The target is the HTH La-type RNA-binding domain-containing protein from Micromonas.

Target sequence: MRPTLKLCAMCSDCPSRTFDDATKTKLLNQIEFYFSDSNLPRDKFLRETVENDPDGFVDIALLVTFSRVRSLLGSYGRHCDGDLVAAVAGALDTSTLLTVSCDKQRVRRNSILRPRAEVDAEVEQRSLYVSPFPMDVTIDKLREFFSHHVEVLSIRLRRHALSKDFKGSIFIELESSTSCAVLLQNSHALEYEGANLTVMMKSQYLEKKKGTEP

Starting nanobody, numbered sequentially along the chain: QVQLVETGGGLVQAGGSLRLSCAASGRGFSSYPIAWFRQAPGTEREFVALIFGGRITNYADSVKGRFVISRDNDKNMAYLQMNSLKSEDTAIYYCGAPQYPDSEGLLEAEGYDYWGQGTQVTVSS

Predicted structure:
Amino acid sequence: MRPTLKLCAMCSDCPSRTFDDATKTKLLNQIEFYFSDSNLPRDKFLRETVENDPDGFVDIALLVTFSRVRSLLGSYGRHCDGDLVAAVAGALDTSTLLTVSCDKQRVRRNSILRPRAEVDAEVEQRSLYVSPFPMDVTIDKLREFFSHHVEVLSIRLRRHALSKDFKGSIFIELESSTSCAVLLQNSHALEYEGANLTVMMKSQYLEKKKGTEP
Amino acid sequence: QVQLVETGGGLVQAGGSLRLSCAASGRGFSSYPIAWFRQAPGTEREFVALIFGGRITNYADSVKGRFVISRDNDKNMAYLQMNSLKSEDTAIYYCGAPQYPDSEGLLEAEGYDYWGQGTQVTVSS
Repeated sequence: MRPTLKLCAMCSDCPSRTFDDATKTKLLNQIEFYFSDSNLPRDKFLRETVENDPDGFVDIALLVTFSRVRSLLGSYGRHCDGDLVAAVAGALDTSTLLTVSCDKQRVRRNSILRPRAEVDAEVEQRSLYVSPFPMDVTIDKLREFFSHHVEVLSIRLRRHALSKDFKGSIFIELESSTSCAVLLQNSHALEYEGANLTVMMKSQYLEKKKGTEP
Repeated sequence: QVQLVETGGGLVQAGGSLRLSCAASGRGFSSYPIAWFRQAPGTEREFVALIFGGRITNYADSVKGRFVISRDNDKNMAYLQMNSLKSEDTAIYYCGAPQYPDSEGLLEAEGYDYWGQGTQVTVSS
């Protein structure tokens, strides 16, 4: 007879604070994204936060203040306290990409952060420009749309700097340059809500834009 | 919504000091990042310093070791202590706050939704 686990024996006299499996998976995926090659090299704030820690750890309490994580937490995120941080740490325990600290308060990326230029060059080879999309489009709707075609690692809605108005176009990062080639080859068949999509390499779009701006 | 008001600008000689203040009104101040940006004539807004929560700070390389950002959540205030001022620090200084903070963009003007009207800092040689 194994002993009864009073919700992980960590807090036998407190109400359990656990997430359902769907919430755990979404939290895990989102936090793994923050530390991934698709985000960390270009996310100067988080990259410098990692670099300023001797062992590369970032407080989970910081991560739960980001709006995307708060959205996934829902009502759980109304209070940022130790129980919430520990519950999020528990969702990360199964990650092969991240390590949670012994005190369950911090998380780090397992792999060494490679030089930004090397990572940027690799990401460029798997990055696309796509347009047009409706002004009210969301990242969740775009992920659903693209899931029928390719594995998308990152979606960036292009916005004007100060007004924050959506420009109607996006950058996406796919899992490989081969995936980009497949999507480009089939791009004439791609429609979103009745509009035919233009798809090109992000580098091609940026070079073309540079050549047409005074 | 959040309203921000900068104070504390003025004329100061090179090597001198100023302390800027950012008064915030609205909900949720203590949980949001507050950042200082600056804009010299003919330039884009440039990141200066960020404070997120009580312990997370970030500084532009050009001001590291000279500027100190801090906040007082009880008073809904953020502060920028500027020391060893140089003529290239001359600019209009803005405090900013995001509506929806996210990791990417916290060091860029496009990551910020609410701005004060700015306060002029002029460093004379």

All structures and outcomes here are computed rather than measured, and real binding may differ.

## Glu104Pro

The first variant puts proline in place of the binder's Glu104, a CDR3 residue that forms salt bridges with target Arg42 and Arg156. Predicted affinity falls sharply relative to the starting design, which remains the reference (the best design so far). No reliable binding pose emerges, perhaps because proline both removes the charge and constrains the loop.

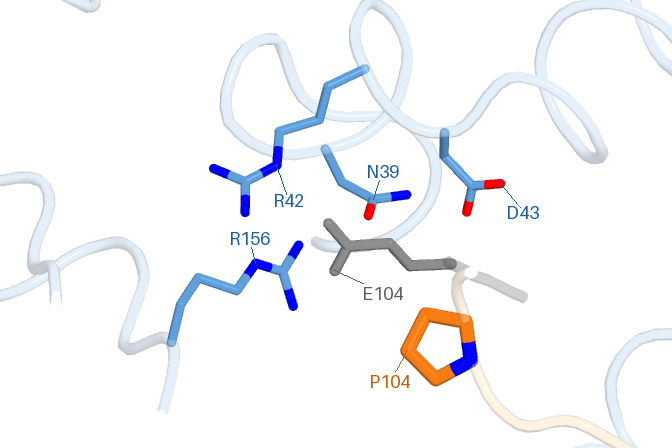
Glu104Pro overlaid on the earlier pose, with the old side chain in gray, the new one in orange and target residues, including Arg42 and Arg156, in blue. The close-ups each come from a single predicted structure, whose polar contacts are dashed; the text counts only contacts that most of the models share.

## Ile56Val

In CDR2, Ile56 rests against target Phe45 and Leu62. For this binder, trimming it to valine is predicted to help binding, and the variant becomes the reference. Val56 touches the same residues, so the contacts alone don't explain the gain, though a smaller side chain may fit more easily.

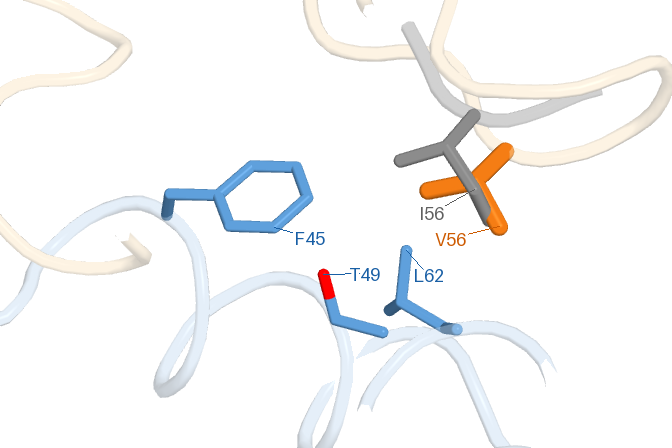
Ile56Val beside target Phe45, Thr49 and Leu62.

## Tyr100Phe

This substitution removes the hydroxyl from CDR3's Tyr100, which only grazes target Ser67. Per the model, it probably leaves recognition of the target intact, and the reference keeps tyrosine. Phenylalanine makes the same glancing contact, suggesting that the hydroxyl contributes little.

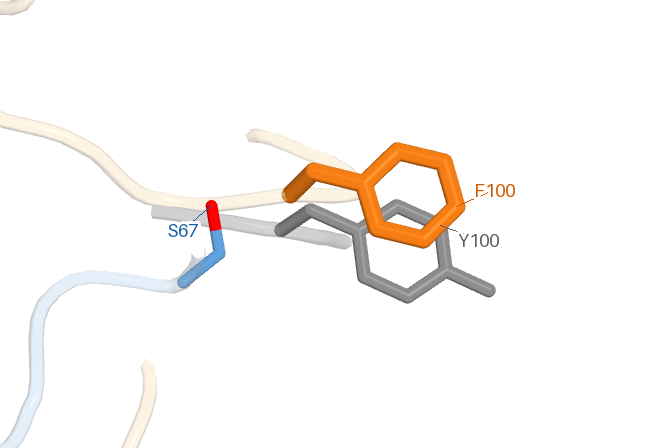
Tyr100Phe next to target Ser67.

## Asp102Trp

Tryptophan replaces Asp102 in CDR3, a salt-bridge partner of target Arg68. Predicted binding goes down steeply, so aspartate stays. The variant has no dependable pose, plausibly because a bulky, neutral ring cannot stand in for a small acid beside arginine.

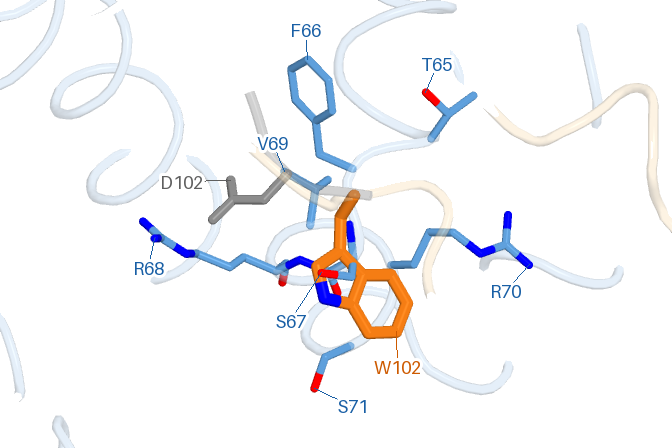
Asp102Trp overlaid on the earlier pose, near target Phe66, Ser67 and Arg68.

## Pro101Ile and Leu107Phe

Both substitutions fall in CDR3, where Pro101 hydrogen-bonds through its backbone to target Ser67 and Leu107 lies against target Lys44 and Phe45. Modelled affinity is far below that of the reference, and neither is kept. The binder's placement becomes uncertain. Losing proline could loosen the loop, or phenylalanine could crowd its neighbors, but the effects can't be separated.

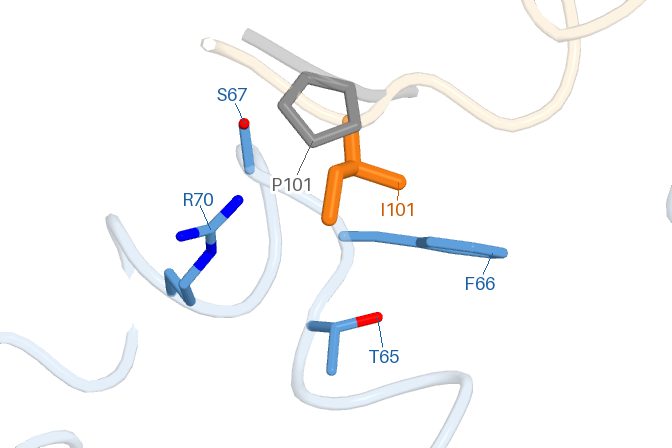
Pro101Ile near target Thr65, Phe66, Ser67 and Arg70.

## Ser31Gln and Pro101Glu

Ser31 in CDR1 just brushes target Thr65, while the binder's Pro101 supplies the backbone link to target Ser67. Changing them to glutamine and glutamate is expected to hinder binding severely, so the reference stands. No convincing complex forms in the prediction. A reshaped CDR3 is a possible cause, although Gln31 may also contribute.

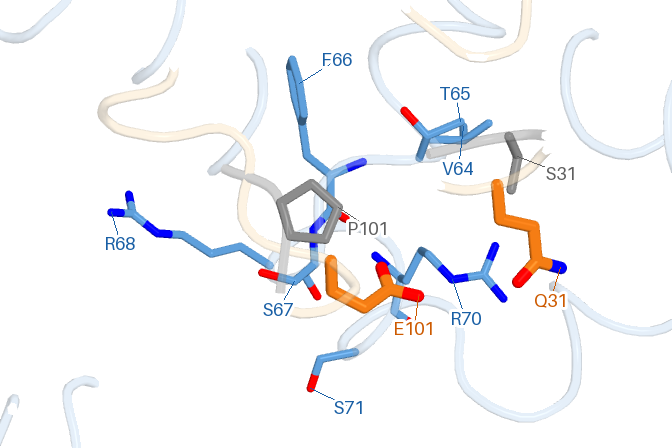
Pro101Glu and Ser31Gln overlaid on the earlier pose, near target Thr65, Ser67 and Arg70.

## Glu104Pro with Val56 in place

Proline again replaces the binder's Glu104, which in the current reference pairs only with target Arg156. Per the model, this probably impairs recognition greatly, and it is not carried forward. The pose is again unresolved, and lost charge and a constrained backbone both remain possible reasons.

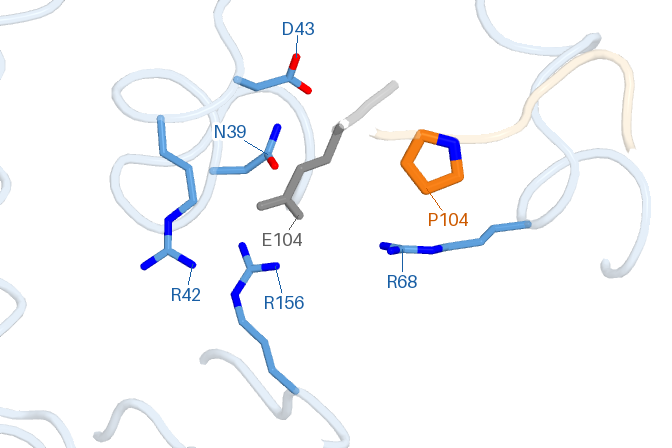
Glu104Pro overlaid on the earlier pose, near target Arg42, Arg68 and Arg156.

## Asn58Lys and Pro101Gln

This variant alters CDR2's Asn58, which hydrogen-bonds to target Glu48, along with CDR3's Pro101, the partner of target Ser67. Computed binding drops a long way, leaving the reference unchanged. Lysine could in principle pair with Glu48, but there is no trustworthy pose to inspect. The repeated losses when Pro101 changes suggest that its ring shapes the loop, though each involves another substitution too.

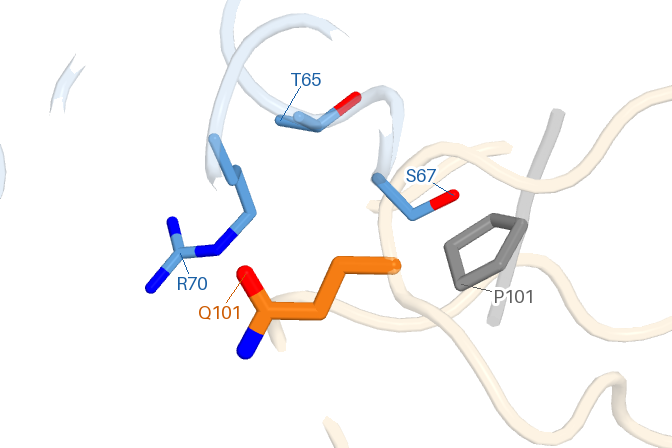
Pro101Gln overlaid on the earlier pose, near target Thr65, Ser67 and Arg70.

## Phe52Tyr and Val56Leu

Both positions lie in CDR2. Phe52 nestles among target Phe45, Leu62, Thr65 and Phe66, and Val56 shares Phe45 and Leu62. With tyrosine and leucine in their places, predicted affinity increases, making this the new reference.

Both residues keep their packing partners. Tyr52 adds a hydrogen bond to target Thr65, and the binder's Asp102 gains one to target Ser67. Tyrosine seems suited to a hydrophobic patch with a polar edge, but this variant alone cannot assign the credit.

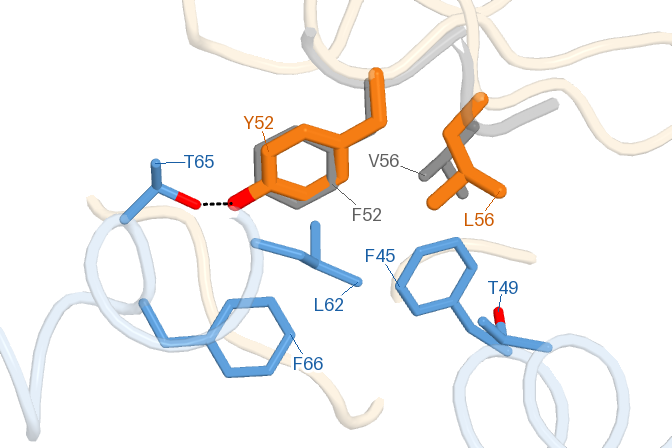
Phe52Tyr and Val56Leu with target Phe45, Leu62, Thr65 and Phe66.

## Leu56Val

The binder's Leu56, in contact with target Phe45 and Leu62, returns to valine. This helps binding in the model, and the reference now carries Tyr52 and Val56.

The contact partners don't change, yet valine has now outperformed both isoleucine and leucine, so the site appears to prefer a compact side chain. The new reference also differs from the earlier Val56 design only by Phe52Tyr, which points to tyrosine as the source of the preceding gain.

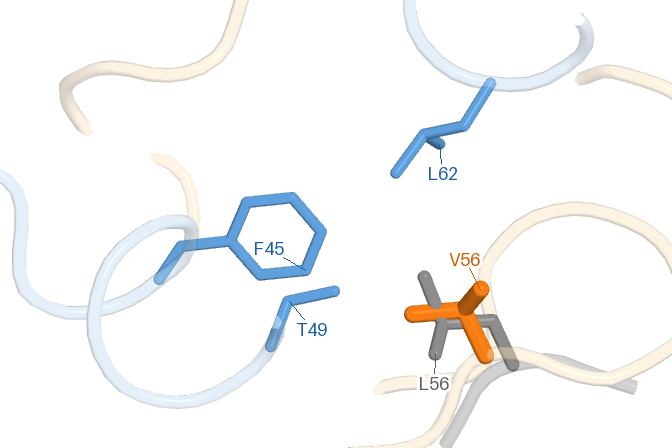
Leu56Val beside target Phe45, Thr49 and Leu62.

## Ser103Trp

Ser103 in CDR3 tucks against target Tyr34 and Phe66 and hydrogen-bonds to Asp43. The model suggests that tryptophan here badly impairs recognition, so serine stays. The binder finds no clear placement, probably because the large ring overfills the space and disrupts the bond to Asp43.

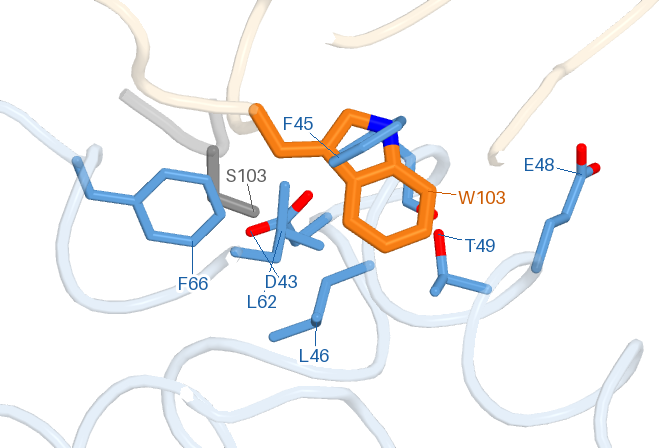
Ser103Trp overlaid on the earlier pose, near target Asp43, Phe45, Leu46 and Phe66.

## Asn58Gln and Leu107Phe

These substitutions enlarge the binder's Asn58, bonded to target Glu48, and its Leu107, which leans on target Lys44 and Phe45. Expected binding goes down sharply, and both are dropped. With no credible pose, crowding at either site is only a guess. Leu107Phe has now appeared in two large losses, but never alone.

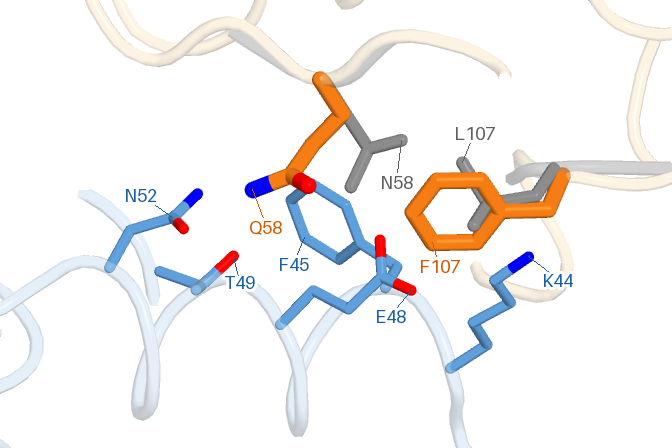
Leu107Phe and Asn58Gln overlaid on the earlier pose, near target Lys44, Phe45 and Glu48.

## Asn58Thr

Here the only change is threonine for the binder's Asn58, the hydrogen-bond partner of target Glu48. Predicted affinity decreases relative to the reference, which keeps asparagine. Thr58 merely skims target Phe45 and Glu48, so its shorter side chain probably lacks the reach to make the bond.

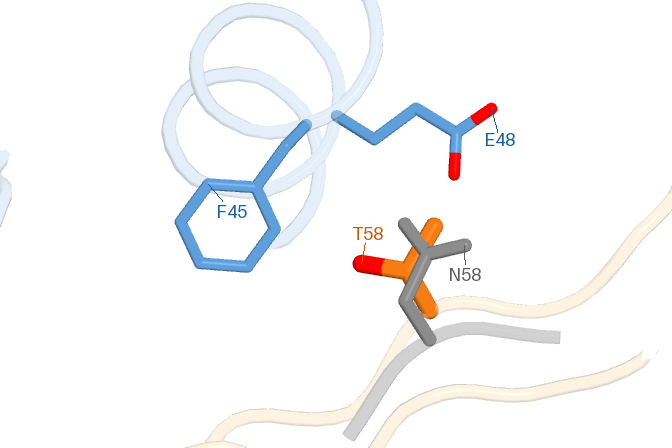
Asn58Thr beside target Phe45 and Glu48.

## Asn58Tyr

The same binder asparagine, bonded to target Glu48, now becomes tyrosine. This is predicted to hinder binding greatly, and the reference holds.

Tyr58 lies against target Phe45, Glu48 and Thr49 and hydrogen-bonds to Thr49's side chain and backbone. However, the Glu48 hydrogen bond disappears, as does the salt bridge from binder Arg55 to target Asp59. Accommodating the ring may shift CDR2, costing more than the new contacts repay.

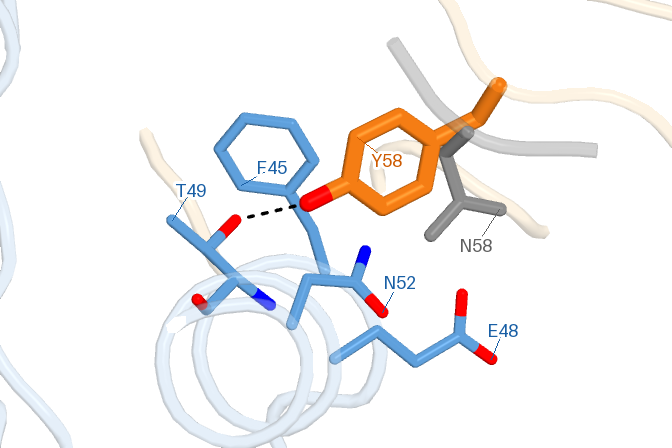
Asn58Tyr among target Phe45, Glu48, Thr49 and Asn52.

## Arg55Gly and Ser103Gly

Glycine replaces both CDR2's Arg55, which pairs with target Asp59, and CDR3's Ser103, which meets target Tyr34, Asp43 and Phe66. Per the model, recognition probably suffers heavily, so neither substitution is kept. The binder adopts a different pose in which neither glycine holds a consistent contact. Lost side-chain interactions and more flexible loops could both be responsible.

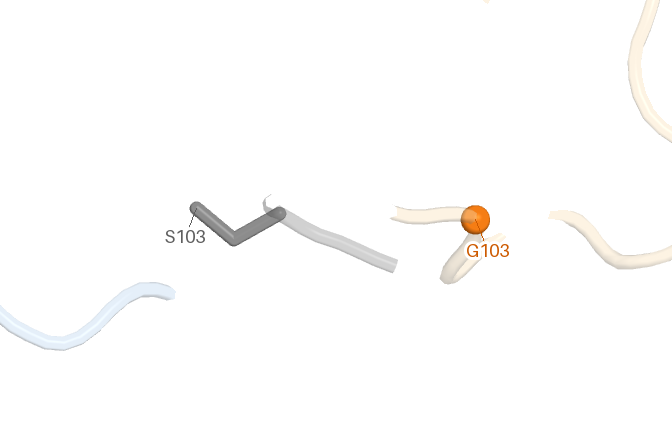
Ser103Gly with the old binder overlaid on the new pose and no target residue near enough to draw.

## Leu50Asp and Pro101Asn

Leu50 in CDR2 sits against target Phe45, and Pro101 in CDR3 bonds to target Ser67. With aspartate and asparagine in their places, predicted binding goes far down, and the reference is retained. The model cannot settle on a pose. A charge against a hydrophobic ring is likely costly, but the loss of proline may matter as well.

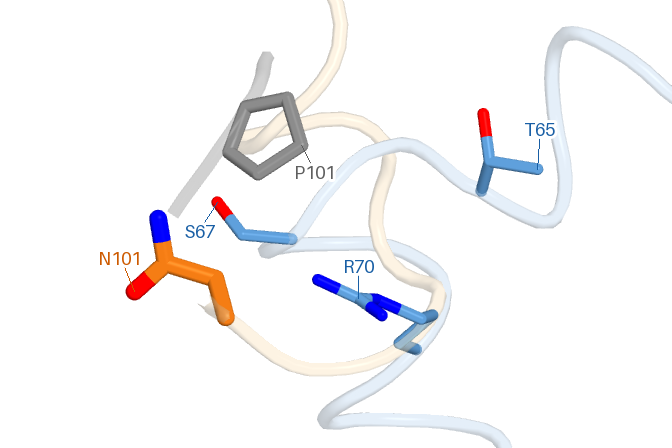
Pro101Asn overlaid on the earlier pose, near target Thr65, Ser67 and Arg70.

## What the predictions favor

The best design carries Phe52Tyr and Ile56Val. It is predicted to bind far better than the starting nanobody, with moderate confidence in the modelled interface.

Final sequence: QVQLVETGGGLVQAGGSLRLSCAASGRGFSSYPIAWFRQAPGTEREFVALIYGGRVTNYADSVKGRFVISRDNDKNMAYLQMNSLKSEDTAIYYCGAPQYPDSEGLLEAEGYDYWGQGTQVTVSS

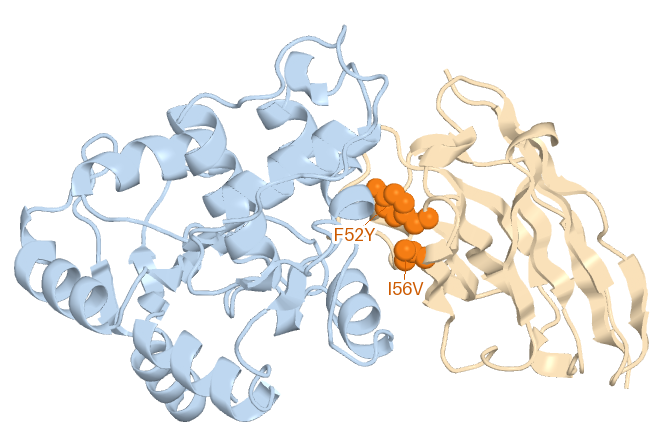
The final complex, with the target in pale blue, the binder in pale orange and the Phe52Tyr and Ile56Val side chains as orange spheres.

The predictions favor hydrophobic cover around target Phe45, supplied by binder Leu50, Tyr52, Val56, Leu106 and Leu107. Position 52 does best with an aromatic ring that can also hydrogen-bond to target Thr65, and position 56 with compact valine.

Around that patch, they favor well-matched polar residues on the binder: Arg55 for target Asp59, Asn58 for Glu48, Asp102 for Tyr34, Ser67 and Arg68, and small Ser103 for Asp43. Pro101, whose backbone meets target Ser67, looks worth keeping, although the evidence for it, as for Leu50, Arg55 and Leu107, comes from paired substitutions.

The predictions argue against tryptophan at binder positions 102 and 103, proline at 104, and threonine or tyrosine at 58. Here they reward small changes that preserve the existing contacts.